# Side-chain substitutions in a nanobody against zebrafish Wdr83

The target was WD repeat domain-containing protein 83 (Wdr83) from Danio rerio: MAFPQPRPQAPQLPQHLWRTVDCQQGAVRAVRFNADGNYLLTCGSDKSLKLWSVSRGTLLKTYSGHGYEVLDADGSYDNSQLCSCSSDKTVILWDVASGQVTRKLRGHAGKVNCVQFNEEATVMLSGSIDGTVRCWDTRSRRMEPIQILDESQDGISSLKVSEHELLTGSVDGRVRRYDLRMGQLQVDYIGSPITCVCFSRDGQCTLSSSLDSTVRLLDKSTGEMLGEYSGHVNKGYKLDCCLTDKDTHVLSCSEDGHVYYWDLVEGSLTLKLPVGKAVVQSLSFHPTEPRLLTSMEGRVQVWGAEPEDAAENES

The starting nanobody, numbered sequentially along its chain, was: QVQLVETGGGLVQPGGSLRLSCTASGFTFAQYYMNWVRQAPGKGLEWLSGISGGHTYTYYADSVKGRFTISRDNAKNTLYLQMNSLQPDDTAVYFCARLPDEMDFFSGYFDYWGQGTQVTVSS

Here is the predicted structure of the unmutated complex.
């Protein structure tokens, strides 16, 4: 009669709205968890960058200094520094605690679409519509980039850094992976403008989204396509994609107001999360928990795997 | 001051070809996505085609795909539209339009327009 109880199931996907934050920044172009997932950054079309507590949903600090829209941002591993990039063609390094601009870096010939620290926060990497990736030394007083990567034939839309590797996505339809120690470059041709790139959590795969409304999973070492995910709408916006905290599902923003979830292995649609009736422009998945950030117009929402009221000991 | 000036319109027979040009000034042309839009007599505006700043990405409305080709020469600050297999319903004023820098790829809103060039397809 009795049989063994199964092991606990895989973590549930974040589909329950916990919090809505009206950021008062105009359109929120990007939303990002910090490295430990306790804070979030919002990049405003009103030229501001804001830092928020995820758990409390409260504004901690506003960073003003960009001359036009803030398009992307990142926090250093130790929470001491932020970097941001803007349509004003600059990259800014901020001191988190004081809110002061440490450096305002010029050199890009067009808007800067993406920015990230390396793991040690000794370098910032920025990608621009001008087709270059620029590497900036965070510790130096010099204002020139330490390296310029100009392999792309059109704008850079997205970049990510993992260990010694840089992954870039370009409007020229190519995903490029640079081995920064060995000076090697692998190019994967997708054929449609890339809007977002990322590494899998285990580091063995790359994920890309493109304007053909398709997200693709590639084997990092061979370049072979392992998965292809579609049904969402990505035709005209730089939309984010990602993998879940445990690499079980692929997510993508969509122009139809949803976040799409596909099973990584089977490729089947698991969830079509209704966020609203406008373009869902940005998302960020928590580093270690099933928690999701979304941005739509001027609003950021935090999503969890179970209803927040239940998690607050309704008993 | 941003200016866009279209040239190359005219009268052409059905099945014929025509190449439109748009000369840009007053901005860094290569950093902006550019588009062609038309307006037929008594009708609204119809978006036709767009091209990225680096010219590697082109995209088209279904009504013109396969017949029209968008291109650009960033050294000459010039946008082009090659139109083949023209039919009478291609008769319209054709406009060159610039995508605002706050938009990624396509928005349906353009911040600067040329004055247009007339294309007429008839026997």
């Amino acid at each position: 009669m009795a049989f063994p109880q199964p092991r606990p199931q895989a973590p549930q996907l974040p589909q329950h709205l916990w919090r809505t934050v009206d950021c008062q920044q105009g359109a929120v172009r990007a939303v990002r968890f910090n490295a430990d997932g306790n804070y979030l950054l919002t990049c405003g079309s009103d030229k501001s960058l804001k830092l928020w507590s995820v758990s409390r949903g409260t504004l901690l600090k506003t960073y003003s200094g960009h001359g036009y829209e803030v398009l992307d941002a990142d926090g250093s591993y130790d929470n001491s520094q932020l970097c941001s990039c803007s349509s004003d063609k600059t990259v800014i390094l901020w001191d988190v605690a004081s809110g002061q601009v440490t450096r305002k870096l010029r050199g890009h010939a067009g808007k800067v679409n993406c920015v990230q620290f390396n793991e040690e926060a000794t370098v910032m990497l920025s990608g621009s519509i001008d087709g270059t990736v620029r590497c900036w030394d965070t510790r130096s007083r010099r204002m020139e980039p330490i390296q310029i990567l100009d392999e792309s034939q059109d704008g850079i839309s997205s970049l990510k850094v993992s260990e010694h590797e840089l992954l870039t996505g370009s409007v020229d339809g190519r995903v490029r992976r640079y081995d920064l120690r060995m000076g090697q470059l692998q190019v994967d041709y997708i054929g449609s403008p890339i809007t977002c790139v990322c590494f899998s959590r285990d580091g063995q795969c790359t994920l890309s989204s493109s304007l053909d409304s398709t997200v693709r999973l590639l084997d990092k070492s061979t370049g072979e396509m392992l998965g292809e995910y579609s049904g969402h709408v990505n035709k005209g916006y730089k939309l984010d994609c990602c993998l879940t905290d445990k690499d079980t599902h692929v997510l993508s923003c969509s122009e139809d107001g949803h976040v799409y979830y596909w099973d990584l292995v089977e490729g089947s649609l698991t969830l079509k999360l209704p966020v609203g009736k406008a373009v869902v422009q940005s998302l960020s998945f928590h580093p270690t928990e099933p928690r999701l950030l979304t941005s739509m117009e001027g609003r950021v929402q935090v999503w969890g795997a179970e209803p927040e009221d239940a998690a607050e000991n309704e008993s | 001051q941003v200016q866009l000036v279209e040239t190359g319109g005219g009268l052409v027979q059905p099945g014929g070809s025509l190449r439109l040009s748009c000369t840009a000034s007053g901005f860094t042309f290569a950093q902006y996505y550019m588009n062609w839009v038309r307006q037929a007599p008594g009708k609204g505006l119809e978006w036709l085609s767009g091209i990225s700043g680096g010219h590697t990405y082109t995209y088209y409305a279904d009504s013109v795909k396969g017949r029209f080709t968008i291109s650009r020469d960033n050294a000459k600050n010039t946008l082009y539209l090659q139109m083949n297999s023209l039919q009478p319903d291609d008769t319209a004023v054709y406009f060159c339009a610039r995508l605002p820098d706050e938009m990624d790829f396509f928005s349906g809103y353009f911040d600067y327009w040329g004055q247009g060039t007339q294309v007429t397809v008839s026997s």

Every structure described here, and every gain, loss or neutral effect, is a computational estimate rather than a measurement.

## The aromatic residues of CDR3 and CDR1

With F105E, predicted binding was far worse than for the starting design, which served as the reference. In the binder's CDR3, Phe105 had rested against the target's Val171, Leu211, Gly236, Tyr237 and Lys238, with a hydrogen bond between its backbone and that of Gly236. The mutant could not be placed reliably on the target. A charged carboxylate was probably a poor replacement for a ring on this largely nonpolar patch.

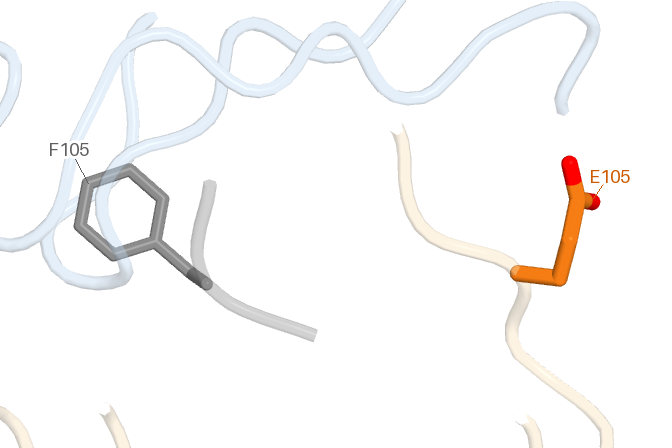
F105E, with the old binder overlaid on the new pose and no target residue near enough to draw; close-ups show the old side chain in gray, the new in orange and target residues in blue. Here and below, any dashes link polar atoms that lie close in one sampled model; the text goes by what most predictions agree on, which may be fewer bonds.

Once Y33M was introduced into CDR1, the modelled interaction probably weakened. The binder's Tyr33 had only grazed the target's Ile129 and Val171, yet methionine left the binding arrangement uncertain. Such light contacts explain little, though a rigid ring may have supported the surrounding loops better than a flexible chain.

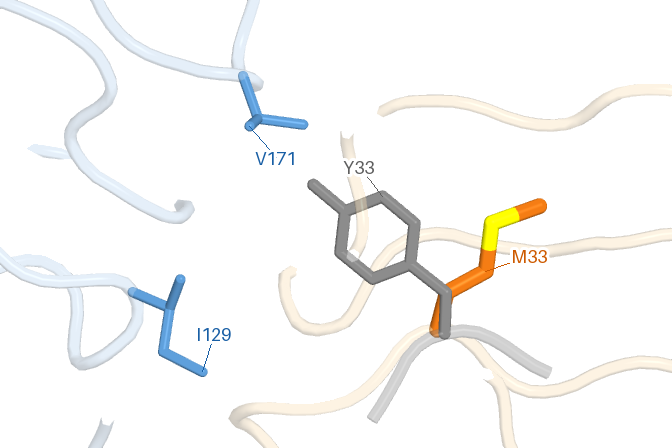
Y33M beside the target's Ile129 and Val171.

F106N, in CDR3, probably lowered predicted affinity too, so the starting design remained the reference. The binder's Phe106 had sat just within reach of the target's Gly236 and Tyr237, and the mutant gave no dependable model of the complex. The ring may have helped shape CDR3 in a way that a small polar amide could not.

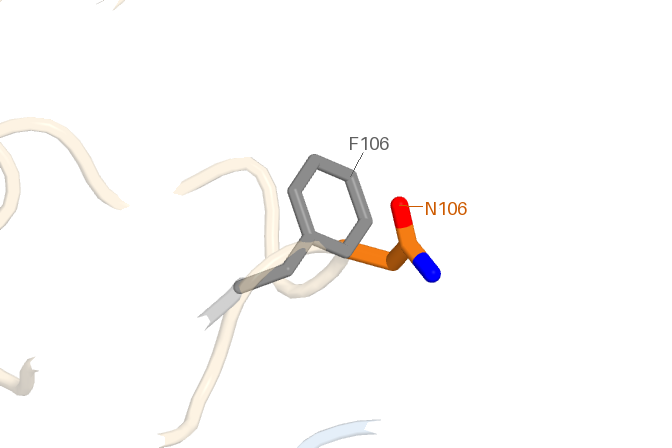
F106N, with the old binder overlaid on the new pose and no target residue near enough to draw.

Against the target, the Y33W mutant was predicted to perform better than the reference, and it took over that role. Where tyrosine had skimmed the target's Ile129 and Val171, the broader indole settled onto Val171, suggesting that it filled the space more fully. Elsewhere, the binder's Met103 gained contact with the target's Tyr237, while the binder's Phe105 lost its backbone hydrogen bond to the target's Gly236.

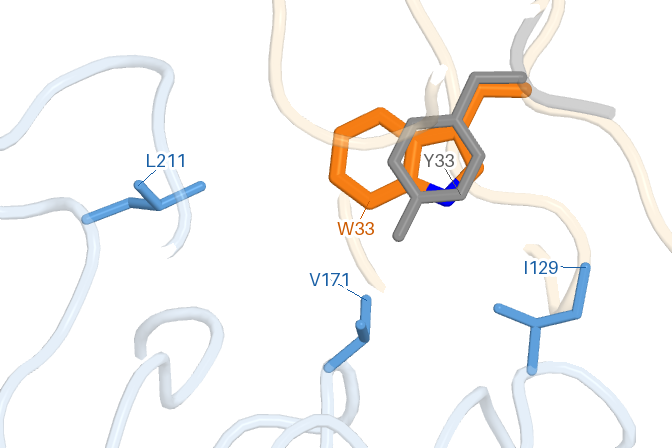
Y33W with the target's Ile129, Val171 and Leu211.

Adding Q31N to CDR1 left expected binding about the same, and it was not kept. The binder's Gln31 had lain against the target's Ile129 and Asp130. The shorter asparagine still touched Asp130 and formed a hydrogen bond to the backbone of the target's Ala109. Some CDR3 contacts also rearranged, and the exchanges apparently balanced out.

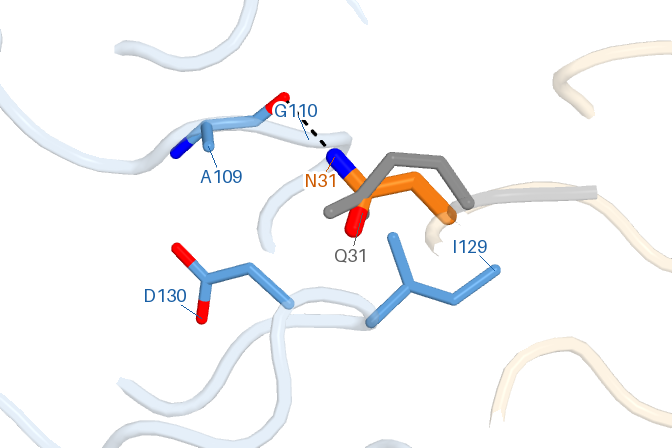
Q31N with the target's Ala109, Gly110, Ile129 and Asp130.

## The middle of CDR3 and the CDR2 glycines

Once M103W was introduced, the computed interaction strengthened greatly, and this mutant became the reference. The binder's Met103 had contacted the target's Tyr237 and Lys238, with a backbone hydrogen bond to Tyr237. Tryptophan gave up that bond but kept both neighbors and reached the target's Ser157, Val171, Thr195 and Leu211. Its large, flat ring plausibly buried much more surface. In CDR2, His55 also gained a backbone hydrogen bond to the target's Asp154, and Tyr57 met the target's Leu211.

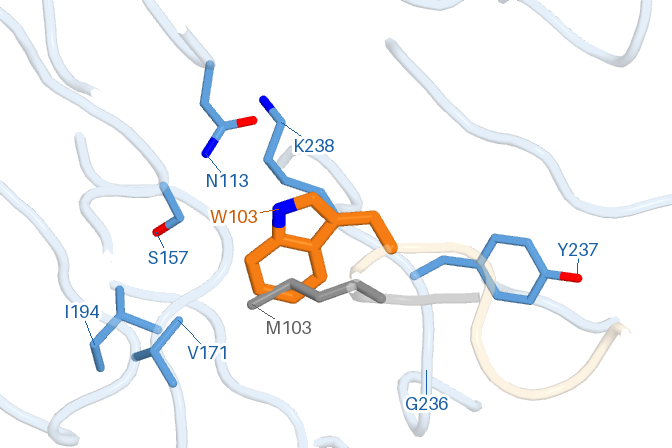
M103W among target residues including Ser157, Val171, Tyr237 and Lys238.

G53A+W103I sharply reduced predicted affinity and was set aside. In CDR2, Gly53 had only brushed the target's Asp154, whereas alanine leaned on the target's Ile129. The binder's Ile103 left the tryptophan's site for the target's Arg29, Leu71 and Gln281, and the binder's Asp101 and Glu102 lost their salt bridges to the target's Lys111. Removing the ring may have unseated CDR3, but this pair did not isolate either substitution.

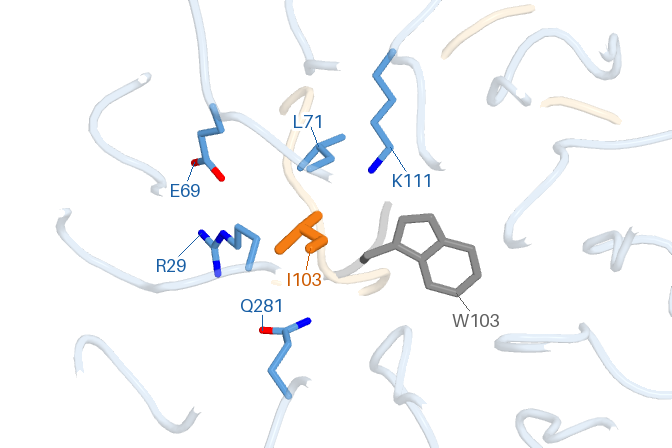
W103I, with the old binder overlaid on the new pose, near the target's Arg29, Glu69, Leu71, Lys111 and Gln281.

The G53V+G54Y mutant performed far worse than the reference in the predictions. The binder's Gly53 had lightly touched the target's Asp154, and its Gly54 had made a backbone hydrogen bond to that residue. With both replaced, no trustworthy pose emerged. The added bulk may have crowded the turn or restricted its backbone, though neither substitution could be blamed individually.

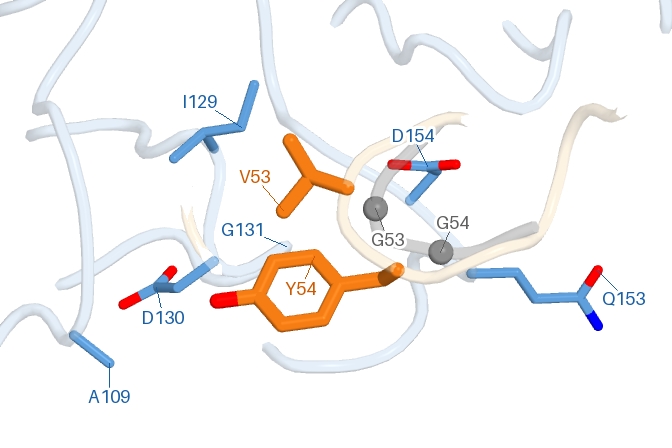
G53V+G54Y with target residues including Ile129, Asp130, Gln153 and Asp154.

With G53A+F105M, expected binding improved, and both substitutions were carried into the reference. The binder's Ala53 traded glycine's faint contact with the target's Asp154 for packing against the target's Ile129. The binder's Met105 preserved phenylalanine's contacts with the target's Leu211 and Gly236, and both it and its neighbor Asp104 gained backbone hydrogen bonds to Gly236.

The binder's Asp101 also moved clear of the target's similarly charged Glu69, although CDR3 lost contacts with the target's Asn113 and Thr195. Both new side chains suited their nonpolar neighbors, but their contributions could not be separated.

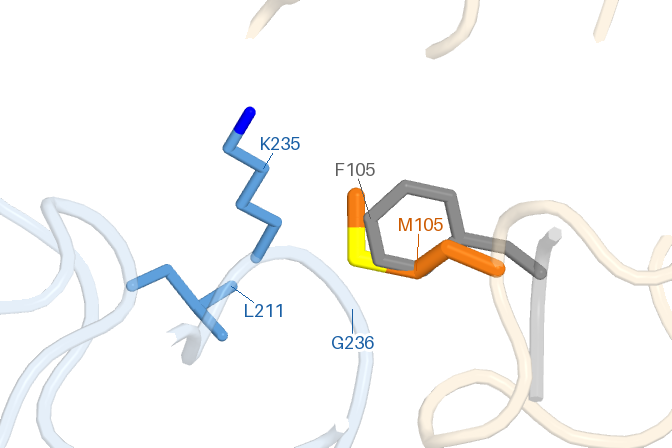
F105M beside the target's Leu211, Lys235 and Gly236.

Once W103D was introduced, the modelled interaction weakened severely, so tryptophan stayed. Its contacts with the target's Ser157, Val171, Leu211, Tyr237 and Lys238 disappeared as the pose shifted. Aspartate formed a salt bridge with the target's Arg29 and a backbone hydrogen bond to its Lys111, but lay close to its negative Glu69. The binder's Gln31 lost contacts as well. A new salt bridge apparently could not make up for the missing ring.

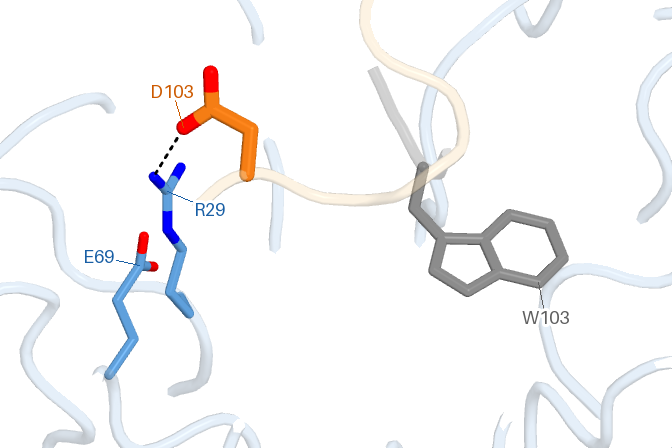
W103D, with the old binder overlaid on the new pose, near the target's Arg29 and Glu69.

## Contacts across the three loops

Q31L+D104S left predicted affinity roughly as it was, and the reference was unchanged. In CDR1, leucine stayed against the target's Ala109 and Asp130 and swapped its Gly110 for Ile129, but lacked glutamine's hydrogen bond to the Asp130 backbone. In CDR3, Asp104 had hydrogen-bonded to the target's Gly236 and Tyr237, which serine scarcely reached. Either those bonds contributed little, or the substitutions offset each other.

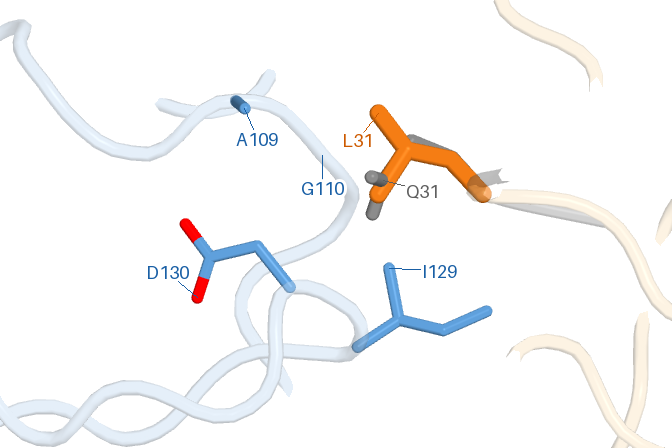
Q31L with the target's Ala109, Gly110, Ile129 and Asp130.

Against the target, the W103F mutant was computed to be on par with the reference and was not adopted. Phenylalanine retained contact with the target's Ser157, Tyr237 and Lys238 but no longer reached its Val171 or Leu211. The binder's Glu102 regained a hydrogen bond to the target's Asn113. An aromatic ring at this site seemed to matter more than the full reach of the indole.

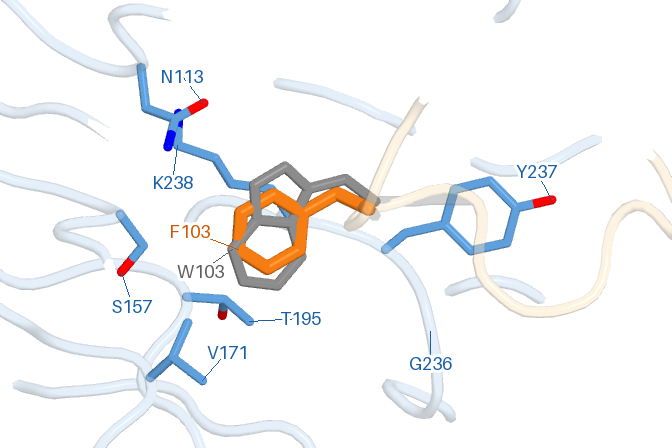
W103F among target residues including Ser157, Val171, Tyr237 and Lys238.

With S52K in CDR2, expected binding was badly compromised, and serine was retained. The binder's Ser52 had formed a hydrogen bond with the target's Asp154, whereas the mutant found no convincing placement. Although lysine complements aspartate in charge, its long chain probably could not fit where a small hydroxyl had sat.

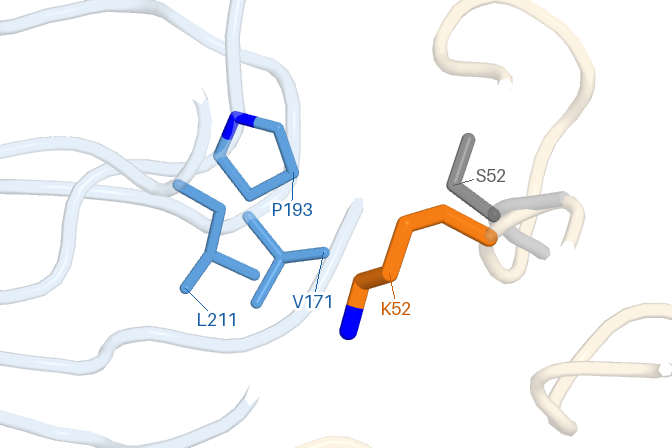
S52K, with the old binder overlaid on the new pose, near the target's Val171, Pro193 and Leu211.

Once G54K was introduced, the predicted interaction persisted at about the same strength, so the reference stood. The binder's Lys54 kept glycine's backbone hydrogen bond to the target's Asp154 and also rested against it, without forming a salt bridge. Elsewhere in the binder, Gln31 and His55 lost hydrogen bonds, while Glu102 gained contacts with the target's Lys111 and Asn113. There seemed to be room for a long, flexible side chain here, but little reward.

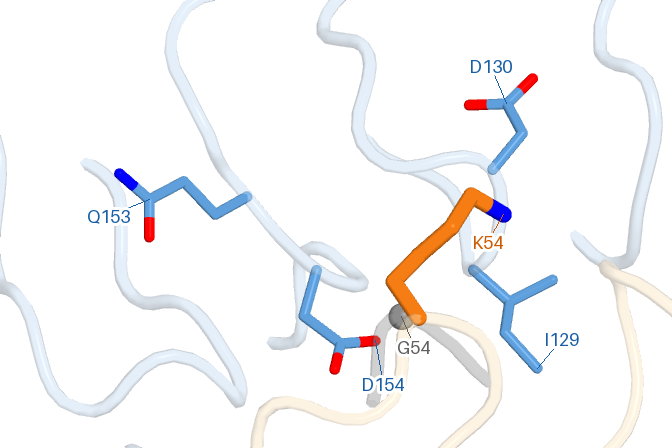
G54K with the target's Ile129, Asp130, Gln153 and Asp154.

## The whole interface

The best design combined Y33W+G53A+M103W+F105M. It had a confidently modelled interface and was predicted to bind far better than the start.

Its sequence was: QVQLVETGGGLVQPGGSLRLSCTASGFTFAQYWMNWVRQAPGKGLEWLSGISAGHTYTYYADSVKGRFTISRDNAKNTLYLQMNSLQPDDTAVYFCARLPDEWDMFSGYFDYWGQGTQVTVSS

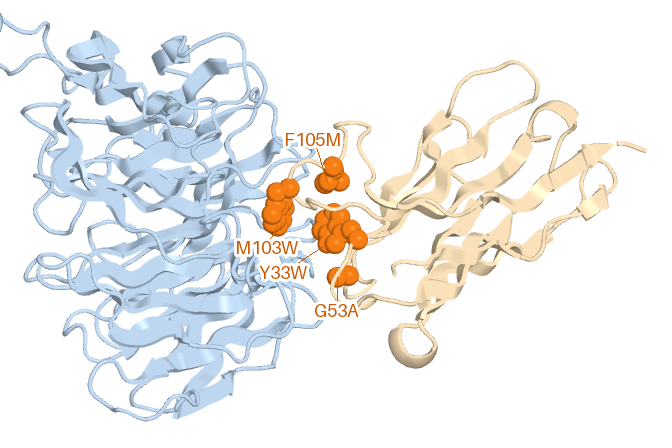
The final complex, with the target in pale blue, the binder in pale orange and the side chains that differ from the start as orange spheres.

The predictions favored an aromatic anchor at binder position 103, either tryptophan or phenylalanine, against the target's Ser157, Tyr237 and Lys238. Around it, they favored tryptophan at binder position 33 on the target's Val171 and a hydrophobic side chain at 105 on the target's Leu211. Methionine there was favored jointly with the binder's Ala53, which touched the target's Ile129.

On the polar side, the preferred model had the binder's Ser52, Thr56 and CDR2 backbone hydrogen-bonding to the target's Asp154, and the binder's Asp101 and Glu102 pairing with the target's Lys111. Binder positions 31 and 54 allowed some variation, as did 104 within a double mutant.

The predictions argued against acidic residues at binder positions 103 and 105, lysine at 52, and bulky side chains at 53 and 54 together. Less firmly, they also argued against giving up the rings at 33 and 106.